# Side-chain swaps in a nanobody against an Erysipelothrix PRD protein

The target was a PRD domain-containing protein from Erysipelothrix, possibly a single domain of it, and the binder was a nanobody. All structures and binding effects described here were computed, and none was measured.

Target sequence: MEERLKVLRENNIIDQDVHDYCLNVYEGIIKREGLDSSAAEVLLTHLAMATQRIRNDDVVNAMDDFILDEIKMFADFERVQVLTTEILTDGVVEFPDSEMQFIWLHLSNVLRENGGDN

Starting nanobody: QVQLVESGGGLVQPGGSLRLSCVDSRSLGRYAELNWYRQAPGKERELVAALDYDGLLDYADSVKGRFTISRDNAKNTVYLQMRDLKPEDTAVYYCNLKLFLPSLPSPWGQGTQVTVSS

The predicted pose of the binder on its target:
């Protein structure tokens, strides 16, 4: 996890404060919730890339409605929303809805792989 | 309903090249890891290459340096460029979208035959 963020920083793909933000999310939230996995590495890589994209004024298209509907039907969607809010609270940019929805997607994947059998 | 179509296979001599294509008619690549698999007769299907929307790449050790995965988002197409082909590369090649929502089906194509023979 830390090595992936270090590579992105060393290649100037993300700024130092974006790197530090994502590392704090890993150490403070991902580890606390017991979600450290390969899916969590994908989430954190996406978080880093999305944060840098937003800083650079790059726009992503809104998520397709049928994907968004499927995310909202996830039994644990309330936990997805709570964790996403916590992740973004200390962020270095303000996430537009279009980028927040992709955080929901990746975090849904993380939760389903680490305990989605409920 | 089939959502992925592979093409570009054929018969080629050792040392030759082929470019495989996979068209995703539903444009689901933003929500998925795009994978190329292959299956030789009597063998299990094996992962060859993977690409996600943020640009993360993975290759099987047996094809590193010889195969390149890429995509053209305007055409909803993923490519597998194969160079320096060997008889052991003979297989049916399949593309697959592994959606980040495991509750949705991850579609497979019909496959395209690659035969490397003198």
């Amino acid at each position: 996890m830390e090595e992936r963020l270090k590579v992105l920083r060393e290649n100037n793909i993300i700024d130092q404060d974006v790197h530090d933000y994502c590392l704090n999310v890993y150490e403070g939230i991902i580890k606390r919730e017991g979600l450290d996995s390969s899916a969590a590495e994908v989430l954190l890589t996406h978080l880093a890339m999305a944060t840098q994209r937003i800083r650079n004024d790059d726009v992503v298209n809104a998520m397709d409605d049928f994907i968004l509907d499927e995310i909202k039907m996830f039994a644990d969607f309330e936990r997805v929303q709570v964790l996403t809010t916590e992740i973004l609270t200390d962020g270095v940019v303000e996430f537009p809805d279009s980028e927040m929805q992709f955080i929901w997607l990746h975090l849904s994947n993380v939760l389903r792989e680490n305990g989605g059998d409920n | 309903q089939v959502q992925l179509v592979e093409s570009g296979g054929g018969l080629v001599q050792p040392g030759g090249s082929l470019r495989l294509s996979c068209v995703d008619s539903r444009s689901l690549g933003r929500y998925a890891e795009l994978n190329w698999y292959r299956q030789a007769p009597g063998k299990e299907r094996e992962l060859v290459a993977a690409l996600d929307y943020d640009g993360l790449l993975d290759y099987a050790d047996s094809v590193k340096g010889r195969f390149t995965i890429s995509r053209d988002n305007a055409k909803n197409t993923v490519y597998l460029q194969m160079r320096d082909l060997k008889p052991e590369d003979t297989a049916v090649y399949y593309c697959n979208l592994k959606l980040f929502l495991p509750s949705l089906p991850s579609p497979w194509g019909q496959g395209t035959q690659v035969t490397v023979s003198s």

Residues are numbered sequentially along each chain, without an antibody scheme.

The starting design met a largely helical surface with its three binding loops. In CDR1, Leu28 rested on the target's Phe66, while Arg30 and Tyr31 hydrogen-bonded to the target loop spanning Asn61 to Asp64. In CDR2, Asp54 bonded to the target's His46, and Leu56 lay against its Arg4 and Thr45. CDR3 residues Phe100 to Leu104 covered helices bearing the target's Ile67, Glu70, Leu105 and Arg112. Each step was compared with the current lead, initially this design.

## Contacts across the three loops

If arginine 26 was changed to methionine, leucine 56 to aspartate, phenylalanine 100 to histidine and leucine 104 to arginine, predicted binding was poorer. Asp56 and Arg104 formed salt bridges with the target's Arg4 and Glu70, but His100 left the target's Val42, Leu105 and His106. Exposed charge pairs may have been poor compensation for hydrophobic packing.

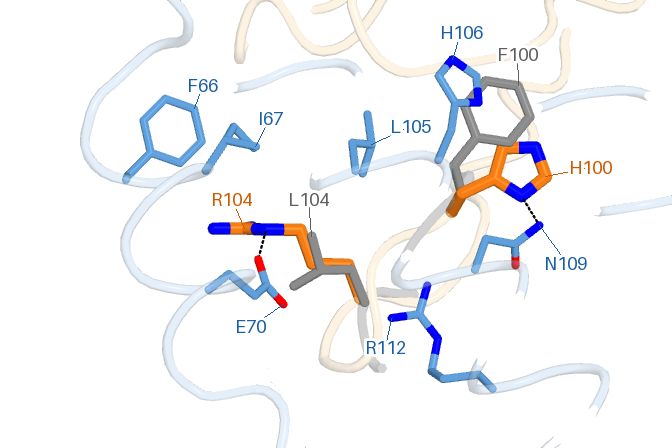
Phenylalanine 100 to histidine and leucine 104 to arginine near target Glu70, Leu105 and Asn109, with old side chains gray, new ones orange and target residues blue. These views use one predicted model apiece and draw its polar contacts as dashes; the text follows the consensus of the predictions, so the two can differ.

With tyrosine 31 to isoleucine and aspartate 54 to histidine, computed affinity decreased. Tyr31 had nestled among the target's Met63, Ile67, Phe102 and Leu105 and hydrogen-bonded to Asp64, whereas the shorter isoleucine held no stable contact. The binder shifted, although His54 did bond to the target's Arg53.

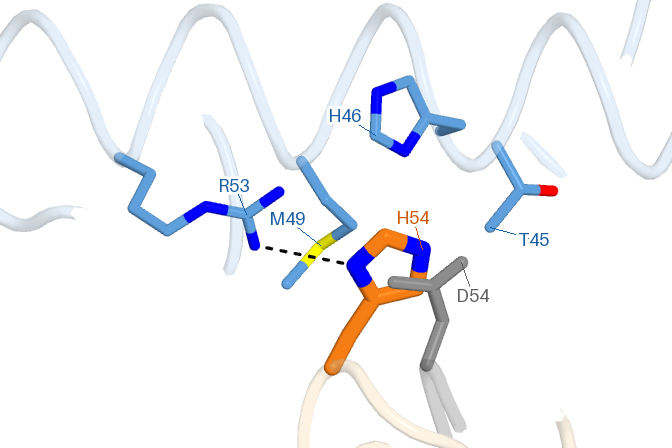
Aspartate 54 to histidine, with target His46, Met49 and Arg53.

## CDR3 and the helices around target Glu70

Given leucine 101 to valine and proline 105 to glutamate, the model expected essentially unaltered binding. Valine kept the target's Ile67 and Glu70 but no longer reached its Ile71 or Leu105. Binder position 105 stayed off the interface, and the swaps were not retained.

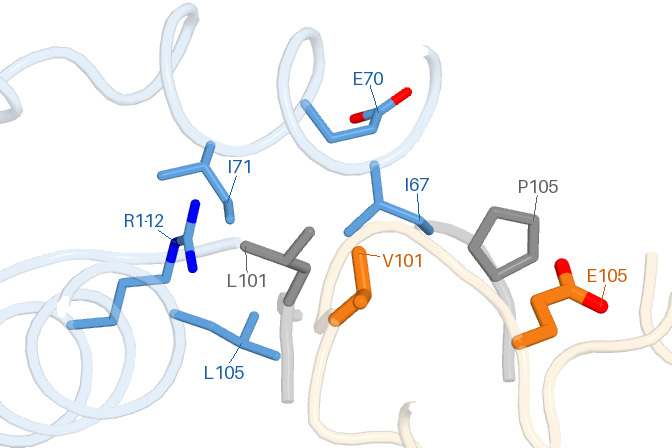
Leucine 101 to valine and proline 105 to glutamate, with target Ile67, Glu70 and Ile71.

For tyrosine 31 to proline, leucine 101 to arginine and serine 103 to tyrosine, predicted binding got far worse. The model could not place this variant reliably. Removing an aromatic ring and bringing charge to a mostly hydrophobic site were both plausible causes.

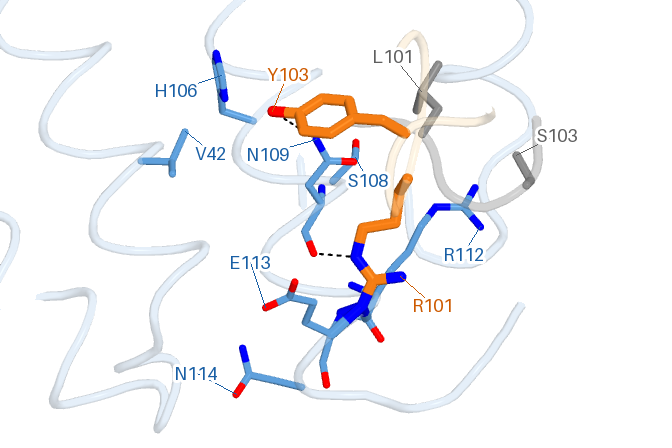
Leucine 101 to arginine and serine 103 to tyrosine, with target Asn109, Arg112 and Glu113.

If leucine 34 became threonine, leucine 101 valine and serine 106 aspartate, binding was predicted to be better. Val101 again lay on the target's Ile67 and Glu70, and the backbones of binder residues 99 and 101 now bonded to the target's Arg112. Thr34 and Asp106 made no lasting contact, but since valine had brought no gain in its earlier pairing, they may have helped by shaping the loops. This variant became the current lead.

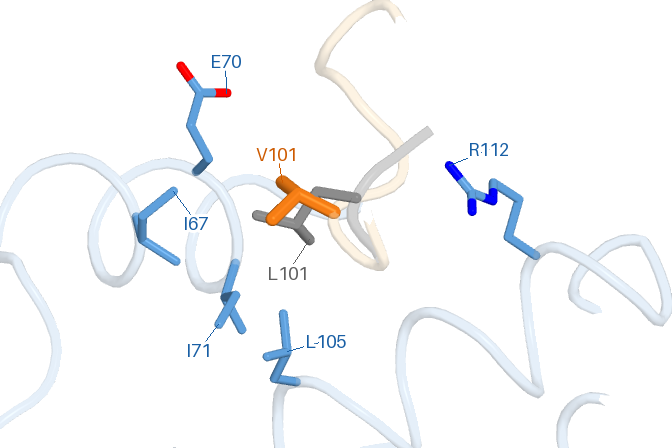
Leucine 101 to valine, with target Ile67, Glu70 and Arg112.

Modelled affinity decreased with leucine 57 to threonine, lysine 98 to glutamate and valine 101 to leucine. Lys98 had formed a salt bridge with the target's Glu113, which another glutamate would tend to repel. The restored Leu101 touched only the target's Ile67, and Thr57 lost a marginal contact with its Arg4.

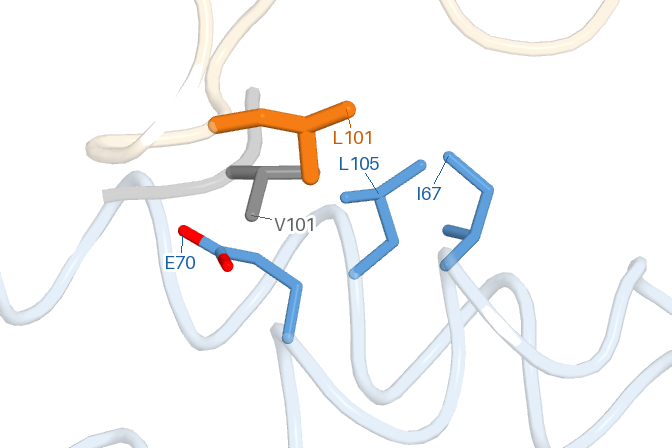
Valine 101 to leucine, with target Ile67, Glu70 and Leu105.

Given threonine 34 to serine and leucine 99 to phenylalanine, expected binding was about the same. Neither new residue engaged the target. The binder lost its Leu99 backbone bond and Lys98 salt bridge but gained backbone bonds to the target's Asn109 and Glu70, perhaps an even trade. The current lead was kept.

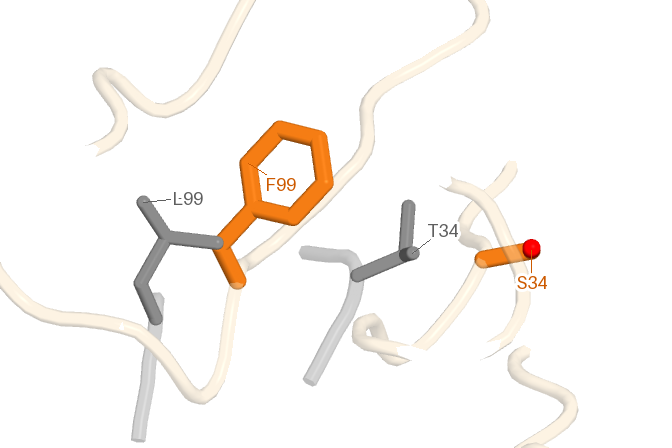
Leucine 99 to phenylalanine and threonine 34 to serine, with no target residue near enough to draw.

With arginine 26 to tyrosine, leucine 99 to glutamate, phenylalanine 100 to methionine and valine 101 to isoleucine, computed binding got worse. Ile101 reached the target's Leu105, but Met100 no longer packed against its Val42 or Asn109, and Tyr26 and Glu99 found no partner. A flexible chain may have covered this site less well than a flat ring.

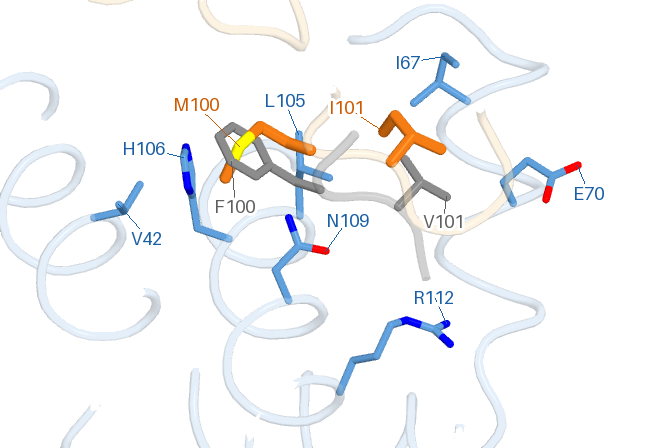
Phenylalanine 100 to methionine and valine 101 to isoleucine, with target Val42, Ile67 and Leu105.

## The CDR1 and CDR3 side of the interface

If arginine 30 was swapped to lysine, tyrosine 31 to arginine, phenylalanine 100 to isoleucine and leucine 104 to glycine, predicted binding was much poorer. No dependable arrangement emerged. The aromatic rings on either side of the target's Leu105 were both gone, which probably contributed.

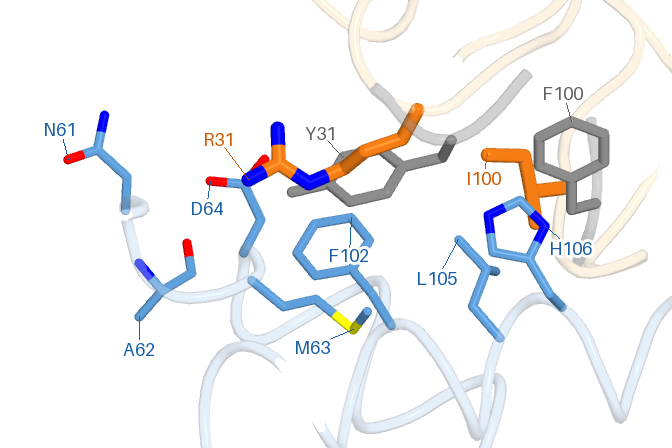
Tyrosine 31 to arginine and phenylalanine 100 to isoleucine, overlaid on the earlier pose, with target Asp64, Phe102 and Leu105.

The variant with leucine 28 to glutamine, tyrosine 31 to lysine, valine 101 to leucine and proline 102 to isoleucine fell sharply in modelled affinity. Its position on the target was also uncertain. Pro102 had sat against the target's Phe74, Ser108 and Arg112, and Lys31 offered a charge where a ring had packed.

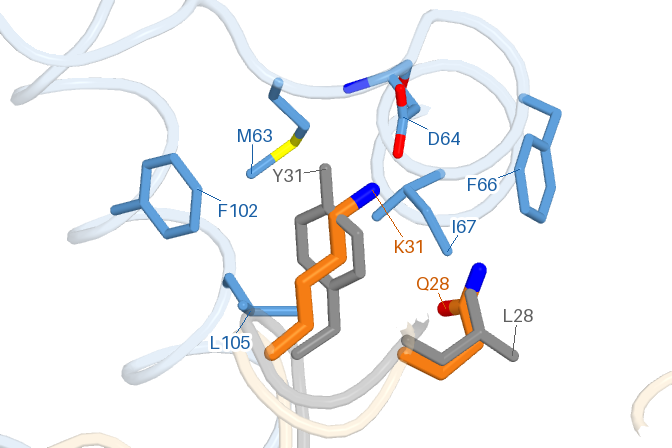
Tyrosine 31 to lysine and leucine 28 to glutamine, overlaid on the earlier pose, with target Asp64, Phe66 and Ile67.

Given glutamate 33 to threonine, lysine 98 to glutamate and valine 101 to leucine, the model expected greatly diminished binding. The salt bridge to the target's Glu113 disappeared, as did the backbone bond from position 101 to its Arg112, and binder Arg30 lost much of its hold. Thr33 stayed clear of the target, so the contacts did not fully explain why this loss exceeded the earlier one with Glu98 and Leu101.

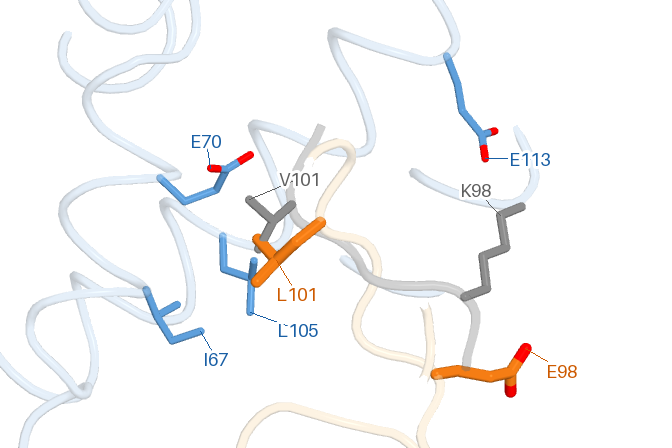
Valine 101 to leucine and lysine 98 to glutamate, with target Ile67, Glu70 and Glu113.

## CDR2 and the neighbouring loops

For arginine 30 to tryptophan, aspartate 54 to glycine and leucine 56 to proline, predicted binding got far worse. Trp30 lay on the target's Val60 and Asn61 without arginine's bonds to the loop backbone. Gly54 could not bond to the target's His46, and Pro56 left its Arg4. The binder moved, consistent with losing its hold in both loops.

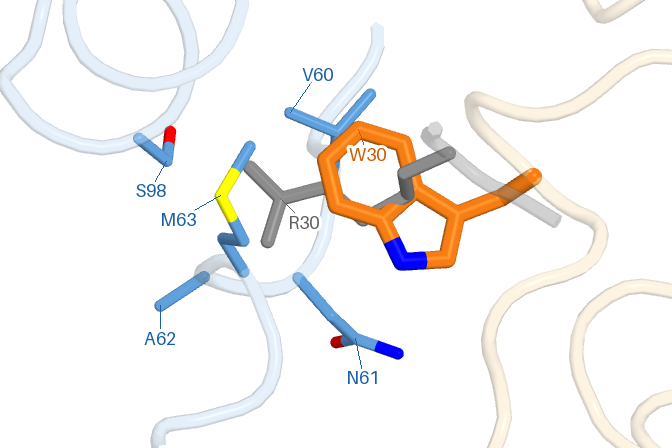
Arginine 30 to tryptophan, with the old binder overlaid on the new pose, beside target Val60, Asn61 and Ala62.

If aspartate 54 became serine and proline 102 aspartate, binding was likely to be much poorer. Ser54 gave up the target's His46 and Met49 and merely grazed Thr45. Asp102 formed a salt bridge with the target's Arg112 but left Phe74 and Ser108. The new charge pair apparently could not offset these losses.

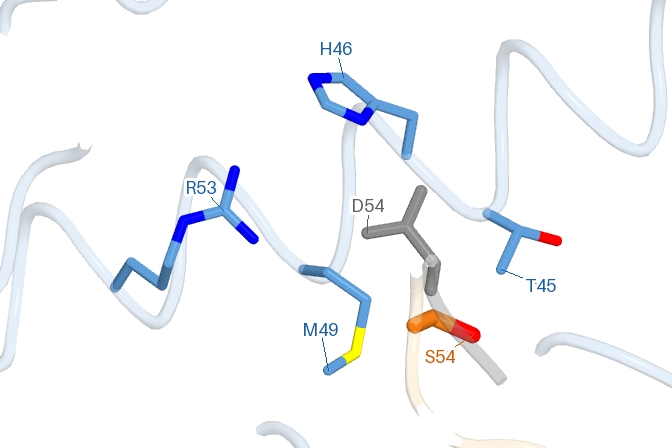
Aspartate 54 to serine, with target Thr45, His46 and Met49.

Computed affinity increased with glutamate 33 to isoleucine and serine 103 to asparagine. Ile33 only brushed the target's Val42, and Asn103 exchanged serine's hydrogen bond to the target's Glu70 for glancing contacts. The contacts did not account for the gain, though removing a charge near a nonpolar surface might have helped. Both swaps entered the current lead.

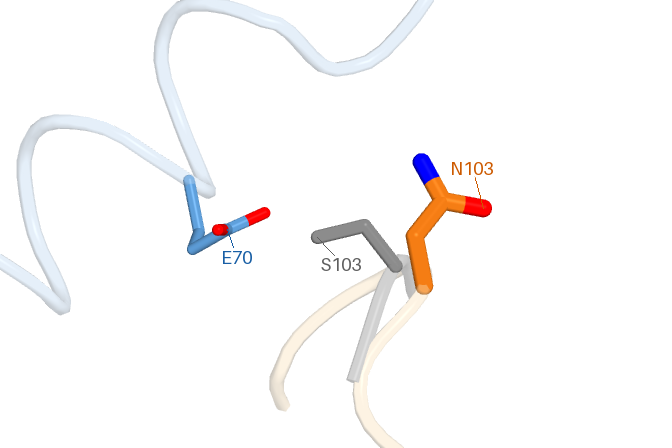
Serine 103 to asparagine, with target Glu70.

Given alanine 32 to glycine, tyrosine 53 to glycine, leucine 57 to threonine and aspartate 106 back to serine, the model expected improved binding. None of the new residues held a contact. However, binder Leu56 left the target's Arg4 and gained Met49, Val101 reached the target's Leu105, and the Phe100 backbone bonded to its Arg112. Smaller neighbours may have let the loops settle more closely. All four swaps were carried forward.

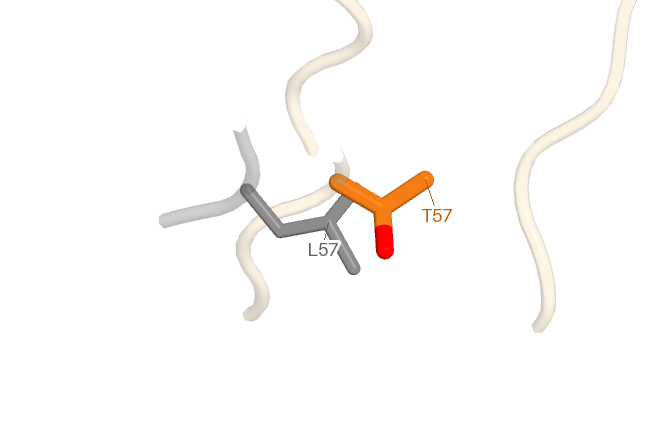
Leucine 57 to threonine, with no target residue near enough to draw.

## The hydrophobic centre and the target's Asn61 loop

With leucine 99 to glutamine, phenylalanine 100 to valine and proline 102 to aspartate, predicted binding got far worse. Val100 fell short of the target's Val42, while Gln99 only skimmed its Ile67. Asp102 abandoned proline's contacts with the target's Glu70, Ile71, Phe74 and Arg112, suggesting that this partly hydrophobic site suited a compact ring better than an acid.

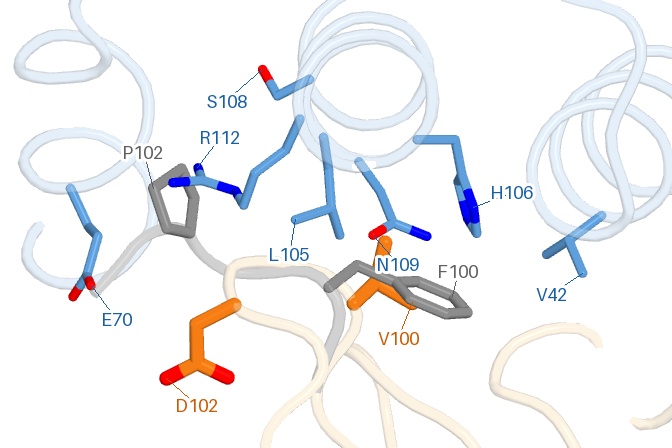
Phenylalanine 100 to valine and proline 102 to aspartate, with target Val42, Glu70 and Arg112.

If arginine 30 was changed to phenylalanine, isoleucine 33 to arginine, leucine 56 to proline and valine 101 to asparagine, modelled binding was much poorer. The complex could not be placed with confidence. Phe30 lacked arginine's hydrogen-bond donors, and polar Asn101 seemed ill suited to the target's Ile67 and Leu105.

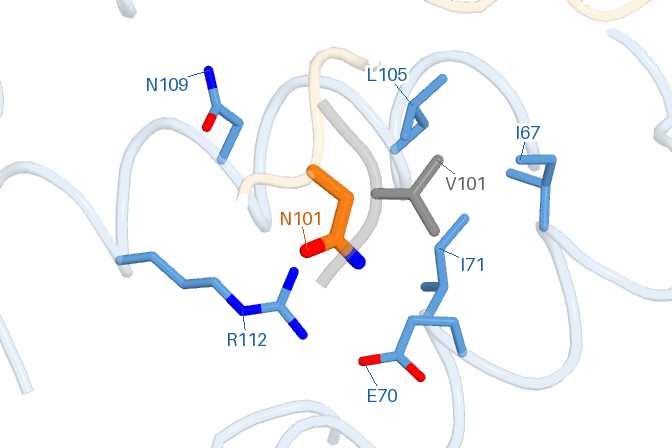
Valine 101 to asparagine, with target Ile67, Glu70 and Leu105.

Predicted affinity dropped steeply with arginine 30 to threonine and tyrosine 31 to histidine. Thr30 still touched the target's Phe102 but lost the bonds to its Asn61 and Ala62 backbone. His31 preserved tyrosine's packing and backbone bond, yet missed the target's Asp64 side chain. Packing alone therefore seemed insufficient here, although CDR3 also lost contacts.

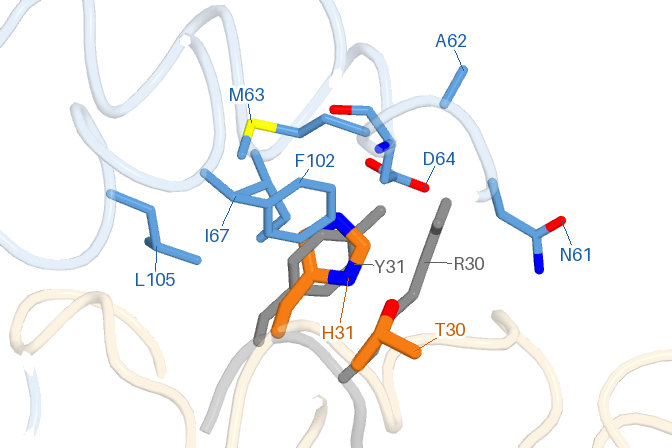
Tyrosine 31 to histidine and arginine 30 to threonine, with target Asn61, Ala62 and Asp64.

## The overall interface

The best design came from the step that introduced Gly32 and Gly53. It was predicted to bind far better than the start, with a confidently modelled interface, and differed by Gly32, Ile33, Thr34, Gly53, Thr57, Val101 and Asn103.

Final nanobody: QVQLVESGGGLVQPGGSLRLSCVDSRSLGRYGITNWYRQAPGKERELVAALDGDGLTDYADSVKGRFTISRDNAKNTVYLQMRDLKPEDTAVYYCNLKLFVPNLPSPWGQGTQVTVSS

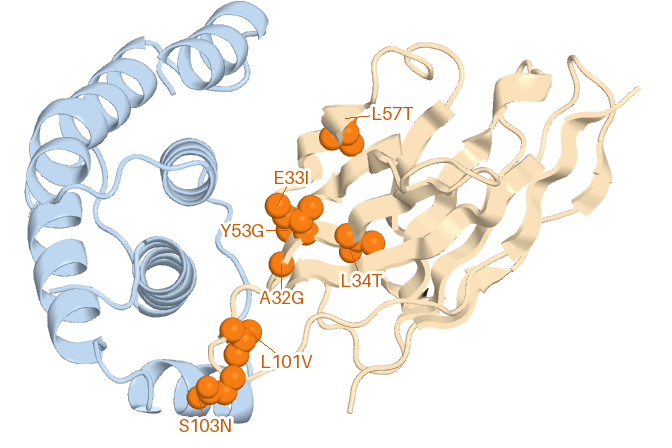
The final complex, with the target pale blue, the binder pale orange and side chains that differ from the start as orange spheres.

No swap was tested alone, so each preference is an inference. In CDR1, the predictions favored Arg30, with long-reaching donors for the target's Asn61 and Ala62 backbone, and Tyr31, combining hydrophobic packing with bonds to the target's Asp64. In CDR2, they favored an acid at 54 for the target's His46 and Arg53, and a leucine at 56 for its Leu8 and Met49.

In CDR3, they favored a large nonpolar ring at 100 over the target's Val42, Leu105 and His106, a compact hydrophobe at 101 against its Ile67, and proline at 102 beside its Ile71 and Phe74. Lys98 complemented the target's Glu113, although that salt bridge was once lost without a predicted cost.

The predictions argued against trading packing for new salt bridges, putting acids at binder positions 98 or 102, and shortening Arg30, Tyr31 or Asp54. The computed gains came with these contact residues intact and with changes around them, mostly to smaller or less charged side chains.